# Side-chain replacements in a nanobody against a Knr4/Smi1-like protein

The target is a bacterial Knr4/Smi1-like domain-containing protein.

Target sequence: MSSKRLIAPVTERWNEGERDWSFVKDPSRDIVAWESRTGHALPDSYRRFMLAFNGGRVYPRLFRSAVPLERYPFVEPVTFVDPFYPWADVEEYSRGDVYGRGTPPDMLFIGCDPGGLEILMSLRAADYGQIFCWVHSMNIWGTDGNDRIWNQAPSFEAFLDALHDEPDASDYEGWHIPIYDRLAKPLVF

Starting nanobody, numbered sequentially along the chain: DVQLVESGGGLVQAGGSLRVSCAASGRLTESSAMGWFRQAPGKEREFVAAITLYNSQAYYADSVKGRFTISRDSAKNTVYLQMNSLKPEDTAVYYCAAVLEFPPLRFYSVDDYDYWGQGTQVTVSS

In silico complex, binder last:
């Protein structure tokens, strides 16, 4: 029995007025420009995902964070993607100048949970395309406990494959799967 | 639509403490964040602190770390800023702000917050 995977693509900016969840801005020209300017090529599965959807909210959405709870007790051990960023945000956040010197170098910022956990994809030669988690910090990278990223998955495809459903709906009182089911598309790319 | 109402500002001597509150109404979600900004006369509005509603992760500007604490009461839909060891340079109008979809890399940016309170004056005398 196969599980159905769904995506609710986000608008150009998910918090701008109308919240038109059915609109998907085509990122292809901006991705090509970025690849030409930087000399990087997006890993194939992530490139196809971004060309098909330009990010969004996926279902199932839960994953077990690789971040050590003893060091970061506020990090939820099982958390969720919300969202995978659209390319404009990936490009902006990954330049590193958004936060001055606080972000890990040589990473794409591809998504987040709602609580300050960032999902990174490595651009480093040694582990290109591997997925990491980073606990957001305003400190300069390399200082004051902002010097670690945590290996989350060997690839974007492996990260998606590990996503799972809510373990028990009764444990999430007050939380609600959004209206994504009305706007959701099959997660096929 | 979200409405934010600050309270608790006032006059306090240097070294003193003050707590400001922000009561939120409307549709905040677990994906929301709330923050405090401040604006001194003749200066731009600057980040003070922020908190995520999902897991209460707190962030602070360097100028207030160790002196200010942001917290929340989810039952009351209220965020607090406890300000200790106050200095004259903390004098400002303090604004509560909220964003419905939390953008975790930019929650210290004024431009990323959708909703704002009217502000509460904090004055620290020497």
């Amino acid at each position: 029995m196969s599980s159905k995977r769904l995506i609710a693509p986000v608008t150009e900016r998910w918090n701008e007025g109308e919240r038109d969840w059915s609109f998907v801005k085509d990122p292809s020209r901006d991705i090509v420009a970025w690849e030409s300017r930087t000399g990087h090529a997006l890993p194939d599965s992530y490139r196809r995902f971004m060309l098909a959807f330009n990010g969004g909210r996926v279902y199932p959405r839960l994953f077990r964070s690789a971040v050590p709870l003893e060091r970061y007790p506020f990090v939820e051990p099982v958390t969720f993607v919300d969202p995978f960023y659209p390319w404009a945000d990936v490009e902006e956040y990954s330049r590193g100048d958004v936060y001055g010197r606080g972000t890990p170098p040589d990473m794409l910022f591809i998504g987040c949970d709602p609580g300050g956990l960032e999902i990174l994809m490595s651009l480093r030669a040694a582990d290109y395309g591997q997925i990491f988690c980073w606990v957001h910090s305003m400190n300069i990278w390399g200082t004051d406990g902002n010097d670690r990223i945590w290996n989350q998955a060997p690839s974007f495809e492996a990260f998606l494959d590990a996503l799972h459903d809510e373990p028990d709906a009764s444990d999430y009182e007050g939380w609600h799967i959004p209206i994504y089911d009305r706007l959701a598309k099959p997660l096929v790319f | 639509d979200v409405q934010l109402v600050e309270s608790g500002g006032g006059l306090v001597q240097a070294g003193g403490s003050l707590r400001v509150s922000c009561a939120a109404s409307g549709r905040l979600t677990e994906s929301s964040a709330m923050g405090w900004f401040r604006q001194a006369p003749g200066k731009e509005r600057e980040f003070v602190a922020a908190i995520t509603l999902y897991n209460s992760q707190a962030y602070y500007a360097d100028s207030v770390k160790g002196r200010f604490t942001i917290s929340r009461d989810s039952a009351k839909n209220t965020v607090y800023l406890q300000m200790n060891s106050l200095k004259p340079e903390d004098t400002a109008v303090y604004y509560c702000a909220a964003v419905l979809e939390f953008p975790p890399l930019r929650f210290y940016s004024v431009d990323d917050y959708d909703y704002w309170g009217q502000g509460t004056q904090v004055t620290v005398s020497s």

All structures and changes in binding described here are computed predictions, not measurements.

## 1. Tyrosine in place of Glu30

With tyrosine in place of Glu30 in CDR1, predicted affinity falls far below that of the starting design. The glutamate forms a salt bridge with target Arg61 and rests against target Phe80, whereas the candidate cannot be placed reliably on the target. Losing the charge pair is a plausible cause, and the starting design remains the running best.

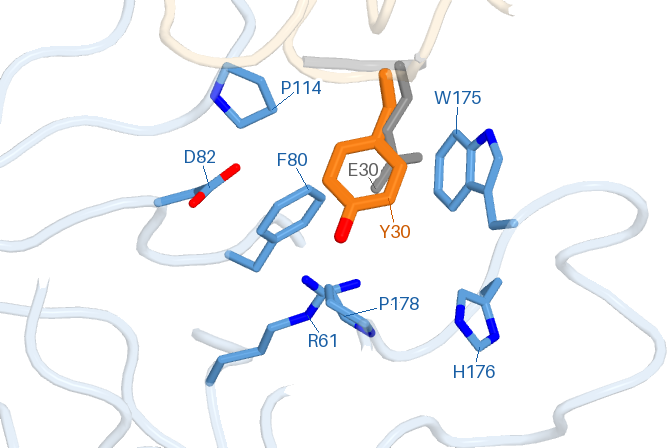
Tyrosine (orange) in place of Glu30 (gray), laid onto the earlier pose, with target residues including Arg61 and Phe80 in blue. Dashes in these pictures mark polar contacts in a single prediction; the text follows the consensus of the predictions, so the two can differ.

## 2. Arginine in place of Pro103

With arginine in place of Pro103 in CDR3, predicted affinity rises. Proline only grazes target Tyr93, but arginine lies against target Pro83 and Tyr85 and forms a salt bridge with target Asp89. Elsewhere, binder Asp62 pairs with target Arg101, while some packing on target Tyr99 is lost. The long, charged side chain probably helps by reaching surface that proline cannot. This candidate becomes the running best.

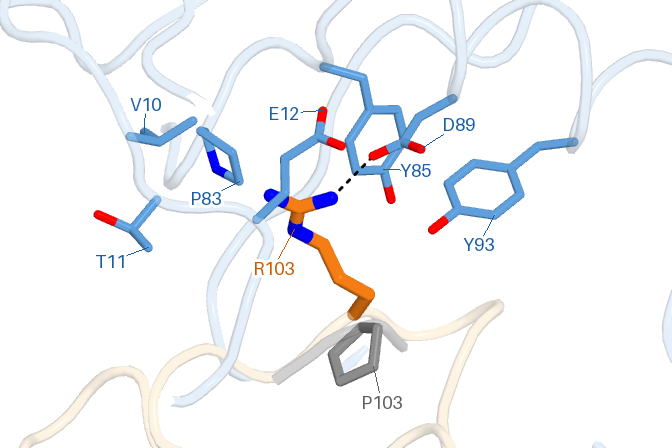
Arginine in place of Pro103, with target Pro83, Tyr85, Asp89 and Tyr93.

## 3. Phenylalanine in place of Thr29

Phenylalanine in place of Thr29 in CDR1 greatly reduces predicted binding. Threonine sits against target Trp175; phenylalanine finds no lasting partner, and the nanobody adopts a different pose. The ring may be too bulky for the original arrangement.

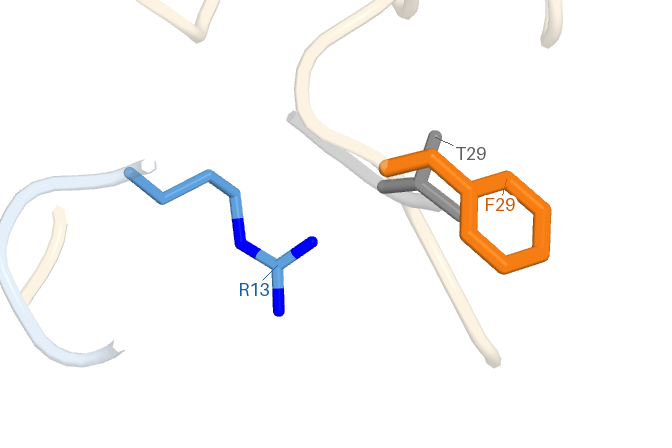
Phenylalanine in place of Thr29, with the old binder laid onto the new pose and target Arg13 shown.

## 4. Leucine in place of Ser31

The candidate with leucine in place of Ser31 in CDR1 underperforms the running best in silico by a wide margin. Serine hydrogen-bonds to target Asp82, and with leucine no dependable pose emerges. A larger, nonpolar side chain cannot make that bond and is probably a poor neighbour for the carboxylate.

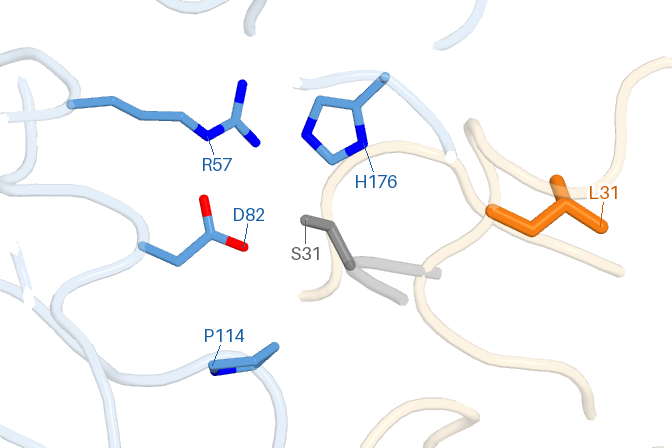
Leucine in place of Ser31, laid onto the earlier pose, with target Arg57, Asp82 and Pro114.

## 5. Lysine in place of Arg106

Lysine in place of Arg106 in CDR3 leaves predicted binding essentially unchanged. Arginine forms salt bridges with target Asp89 and Glu92, hydrogen-bonds to and leans on target Tyr93, and has a backbone hydrogen bond with target Tyr99. Lysine retains only the Glu92 bridge and the Tyr93 packing, which suggests that these supply most of what the position offers. The running best keeps arginine.

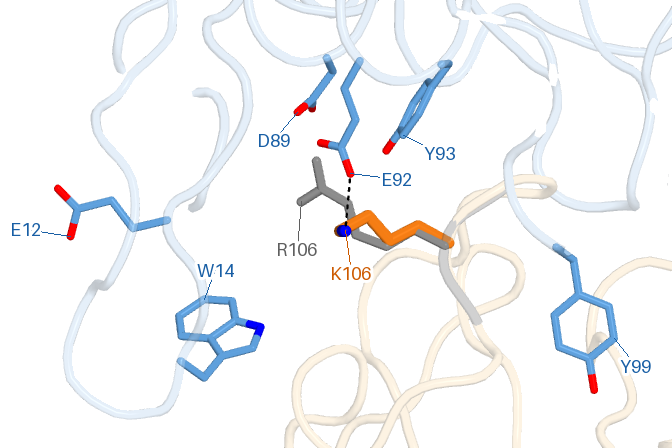
Lysine in place of Arg106, with target Asp89, Glu92, Tyr93 and Tyr99.

## 6. Valine in place of Thr29

With valine in place of Thr29, predicted affinity falls. The contact with target Trp175 disappears, as does the hydrogen bond from binder Ser31 to target Asp82. Valine is about the size of threonine, so bulk alone cannot explain both replacements here. Valine and phenylalanine each lack the hydroxyl, which may help to hold CDR1 in shape.

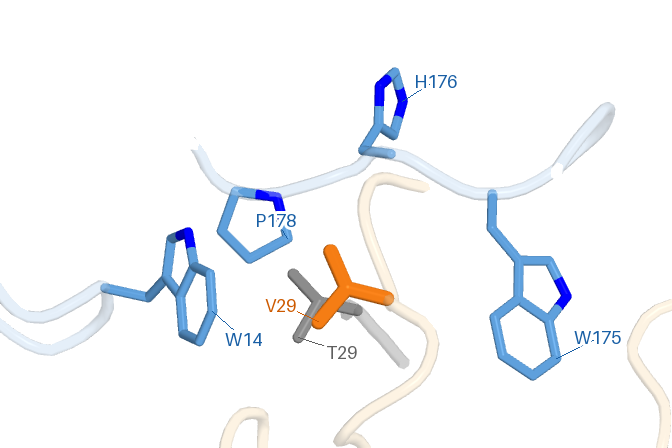
Valine in place of Thr29, with target Trp14, Trp175 and His176.

## 7. Alanine in place of Leu105

The candidate with alanine in place of Leu105 in CDR3 outperforms the running best in silico. Leucine touches target Tyr93, Val98, Phe109, Glu118, Trp134 and His136, and has a backbone hydrogen bond with target Tyr99. Alanine keeps only the Tyr93 contact, while binder Phe107 gains one with target Val98.

The contacts alone do not explain the gain. Possibly leucine crowds the site or shields the charge of target Glu118 from water, and a methyl group lets the loop settle. Ala105 is carried forward with Arg103.

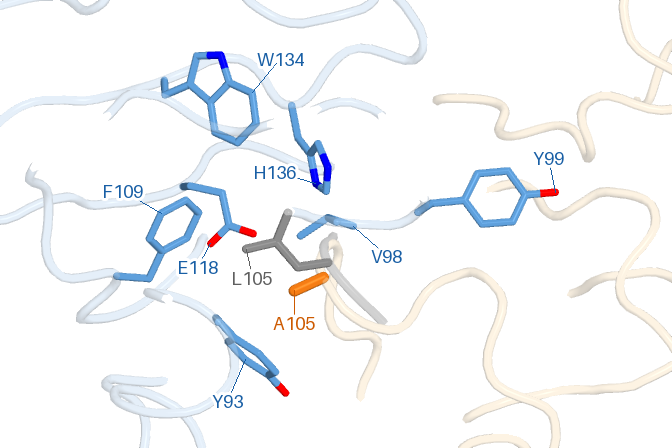
Alanine in place of Leu105, with target Tyr93, Val98, Glu118, Trp134 and His136.

## 8. Methionine in place of Phe102

Methionine in place of Phe102 in CDR3 makes predicted affinity fall sharply. The ring only brushes target Cys112 and Pro114, and methionine moves against target Gly115. Despite some new packing elsewhere, binder Arg103 loses target Pro83, and binder Phe107 loses target Val98 and Tyr99. The rigid ring may therefore brace the loop in a way that a flexible chain cannot.

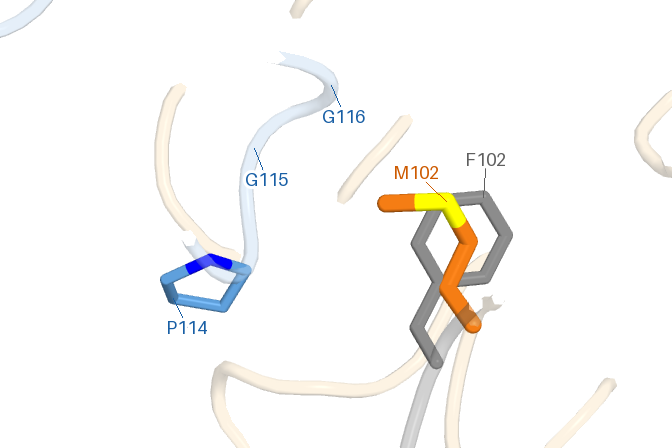
Methionine in place of Phe102, with target Pro114, Gly115 and Gly116.

## 9. Glutamine in place of Tyr115

With glutamine in place of Tyr115 at the end of CDR3, predicted binding is reduced. Tyrosine has no stable contact with the target, whereas glutamine reaches target Trp14. Other contacts also form, but binder Arg106 loses its salt bridge with target Glu92, and binder Phe107 leaves target Val98 and Tyr99. The tyrosine probably acts indirectly, supporting the base of the loop.

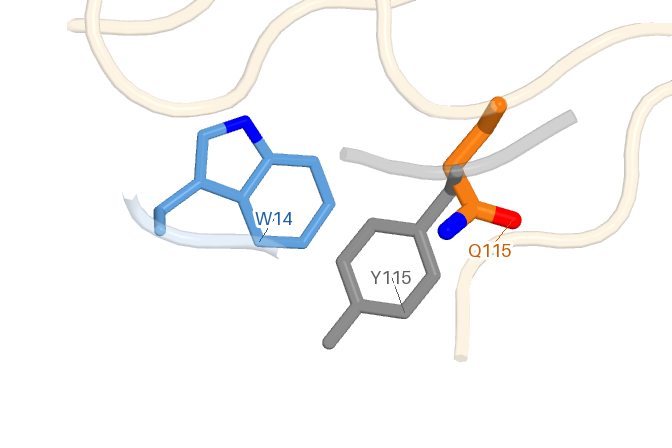
Glutamine in place of Tyr115, with target Trp14.

## 10. Glycine in place of Gln57

Glycine in place of Gln57 in CDR2 gives a candidate that underperforms in silico. Glutamine lies against target Phe74, and glycine has no side chain to do so. Binder Phe107 again loses target Val98 and Tyr99. The gains elsewhere, including a salt bridge from binder Glu101 to target Arg19, apparently do not compensate.

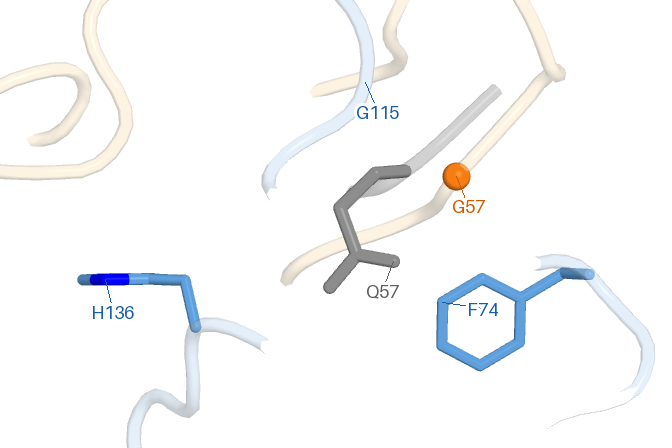
Glycine in place of Gln57, with target Phe74, Gly115 and His136.

## 11. Phenylalanine in place of Thr29, alongside Ala105

Phenylalanine in place of Thr29, now in a design carrying Ala105, makes predicted affinity fall steeply. In this running best, threonine only skims target Trp175 and His176, yet the replacement leaves the pose uncertain. This supports the inference that threonine matters more for the shape of CDR1 than for direct contact.

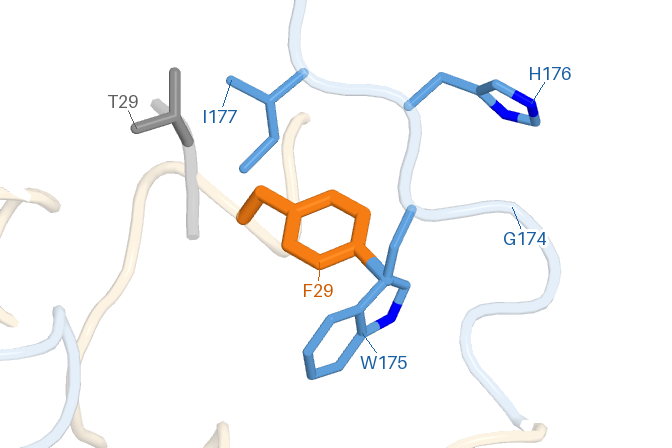
Phenylalanine in place of Thr29, with target Gly174, Trp175, His176 and Ile177.

## 12. Serine in place of Tyr108

With serine in place of Tyr108 in CDR3, predicted binding is much reduced. Tyrosine rests on target Tyr99, while serine makes no persistent contact. Binder Ala105 picks up that target ring, but the salt bridge from binder Asp62 to target Arg101 is among the losses. A hydroxyl on a short side chain seems no substitute for the aromatic surface.

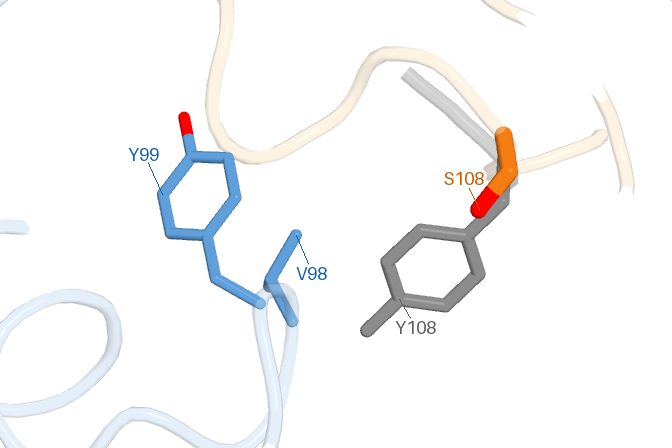
Serine in place of Tyr108, with target Val98 and Tyr99.

## 13. Methionine in place of Gln57

Methionine in place of Gln57 gives a candidate roughly level with the running best in silico. Both side chains lie against target Phe74. Taken with the glycine result, this suggests that the position needs enough length to reach the ring, with little need for the amide. Glutamine is retained.

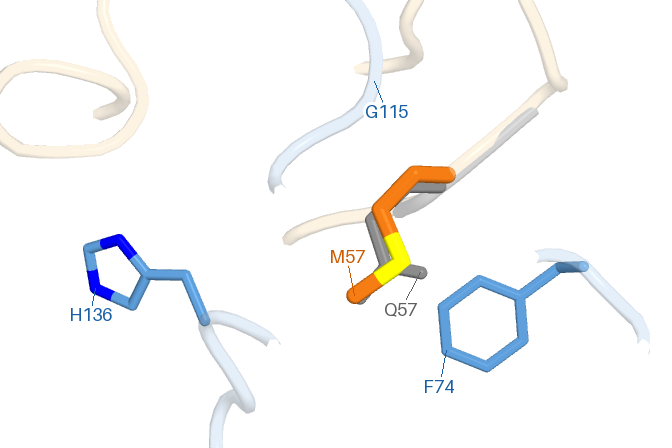
Methionine in place of Gln57, with target Phe74, Gly115 and His136.

## 14. Asparagine in place of Phe107

With asparagine in place of Phe107 in CDR3, predicted affinity falls a long way. Phenylalanine spans target Val98, Tyr99, His136 and Met138, of which asparagine just reaches His136. Binder Asn55 also loses its hydrogen bond and packing with target Gly115. A small polar amide is probably ill suited to covering this largely nonpolar patch.

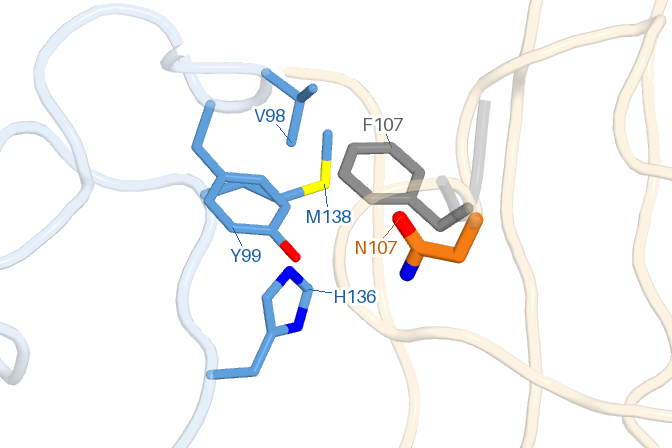
Asparagine in place of Phe107, with target Val98, Tyr99, His136 and Met138.

## 15. Phenylalanine in place of Pro104

The candidate with phenylalanine in place of Pro104 in CDR3 heavily underperforms in silico. Proline fits against target Cys112, Gly116, Glu118 and His136, with a backbone hydrogen bond to the histidine. Phenylalanine lacks that bond and extends to target Tyr93, Thr103, Phe109 and Trp134, much the region that binder Leu105 once occupied. The pose shifts, and binder Phe107 loses target Val98 and Tyr99. Filling this region appears to come at the expense of the loop's overall fit.

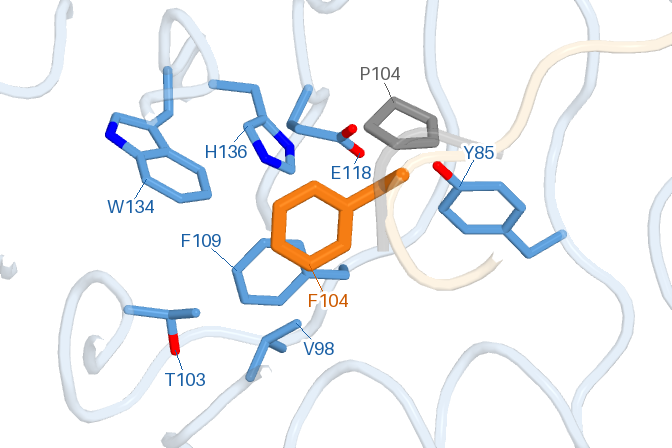
Phenylalanine in place of Pro104, with target Thr103, Phe109, Glu118, Trp134 and His136.

## 16. Asparagine in place of Ser31

Asparagine in place of Ser31 reduces predicted binding. It preserves the hydrogen bond to target Asp82 and adds contact with target Pro114, so the local contacts do not explain the result. Farther away, binder Arg106 approaches the like charge of target Arg13, and binder Phe107 loses target Val98. Since leucine also fares poorly, small size may matter here as well as hydrogen bonding.

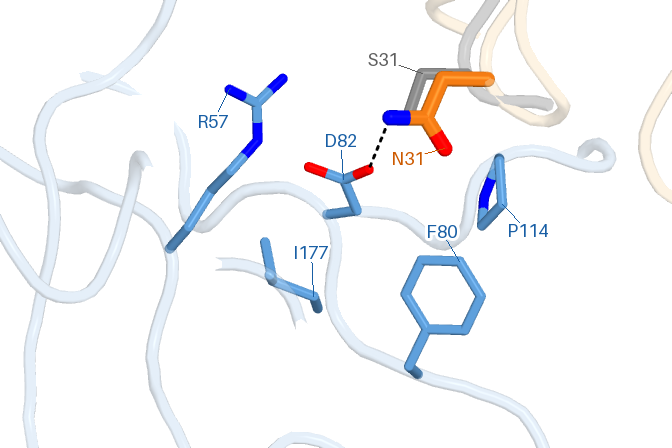
Asparagine in place of Ser31, with target Arg57, Phe80, Asp82 and Pro114.

## The final design and what the predictions favor

The best design overall is candidate 7, with arginine in place of Pro103 and alanine in place of Leu105. Its predicted binding is greatly improved over the start, and its interface is modelled with confidence.

Final sequence: DVQLVESGGGLVQAGGSLRVSCAASGRLTESSAMGWFRQAPGKEREFVAAITLYNSQAYYADSVKGRFTISRDSAKNTVYLQMNSLKPEDTAVYYCAAVLEFRPARFYSVDDYDYWGQGTQVTVSS

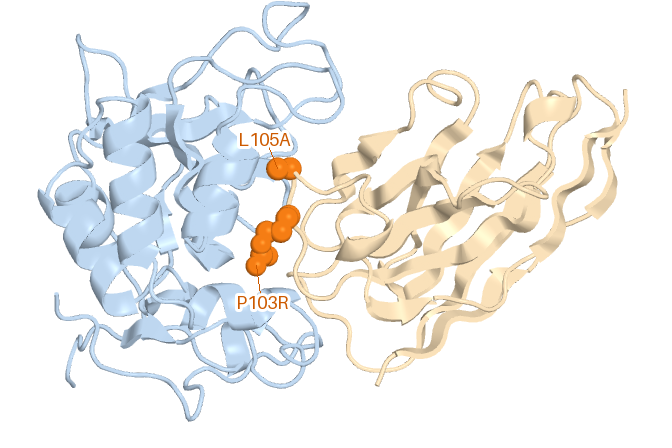
The whole final complex, with the target pale blue, the binder pale orange, and binder Arg103 and Ala105 as orange spheres.

In CDR3, the predictions favor compact residues flanked by larger ones. Binder Pro104 fits against target Glu118 and His136, and alanine is preferred to leucine beside it. Binder Arg103 lies along target Pro83, Tyr85 and Tyr93. In the final model it lacks the salt bridge to target Asp89 and sits near the like charge of target Arg19, so its reach may matter more than its charge. Binder position 106 accepts either arginine or lysine opposite target Glu92, and aromatic rings are favored at binder positions 107 and 108, around target Tyr99.

In CDR1, the predictions favor an acidic residue at position 30 facing target Arg61, and a small hydrogen-bond donor at 31 facing target Asp82. In CDR2, position 57 does well with a side chain long enough to meet target Phe74. Binder Tyr54 and Asn55 also contribute contacts around target Gly115, although no candidate tests them.

The predictions argue against added bulk at binder positions 31 and 104, and against small polar residues at 107 and 108. They also favor keeping binder Thr29, Phe102 and Tyr115, which touch the target little or not at all but probably hold the binding loops in position.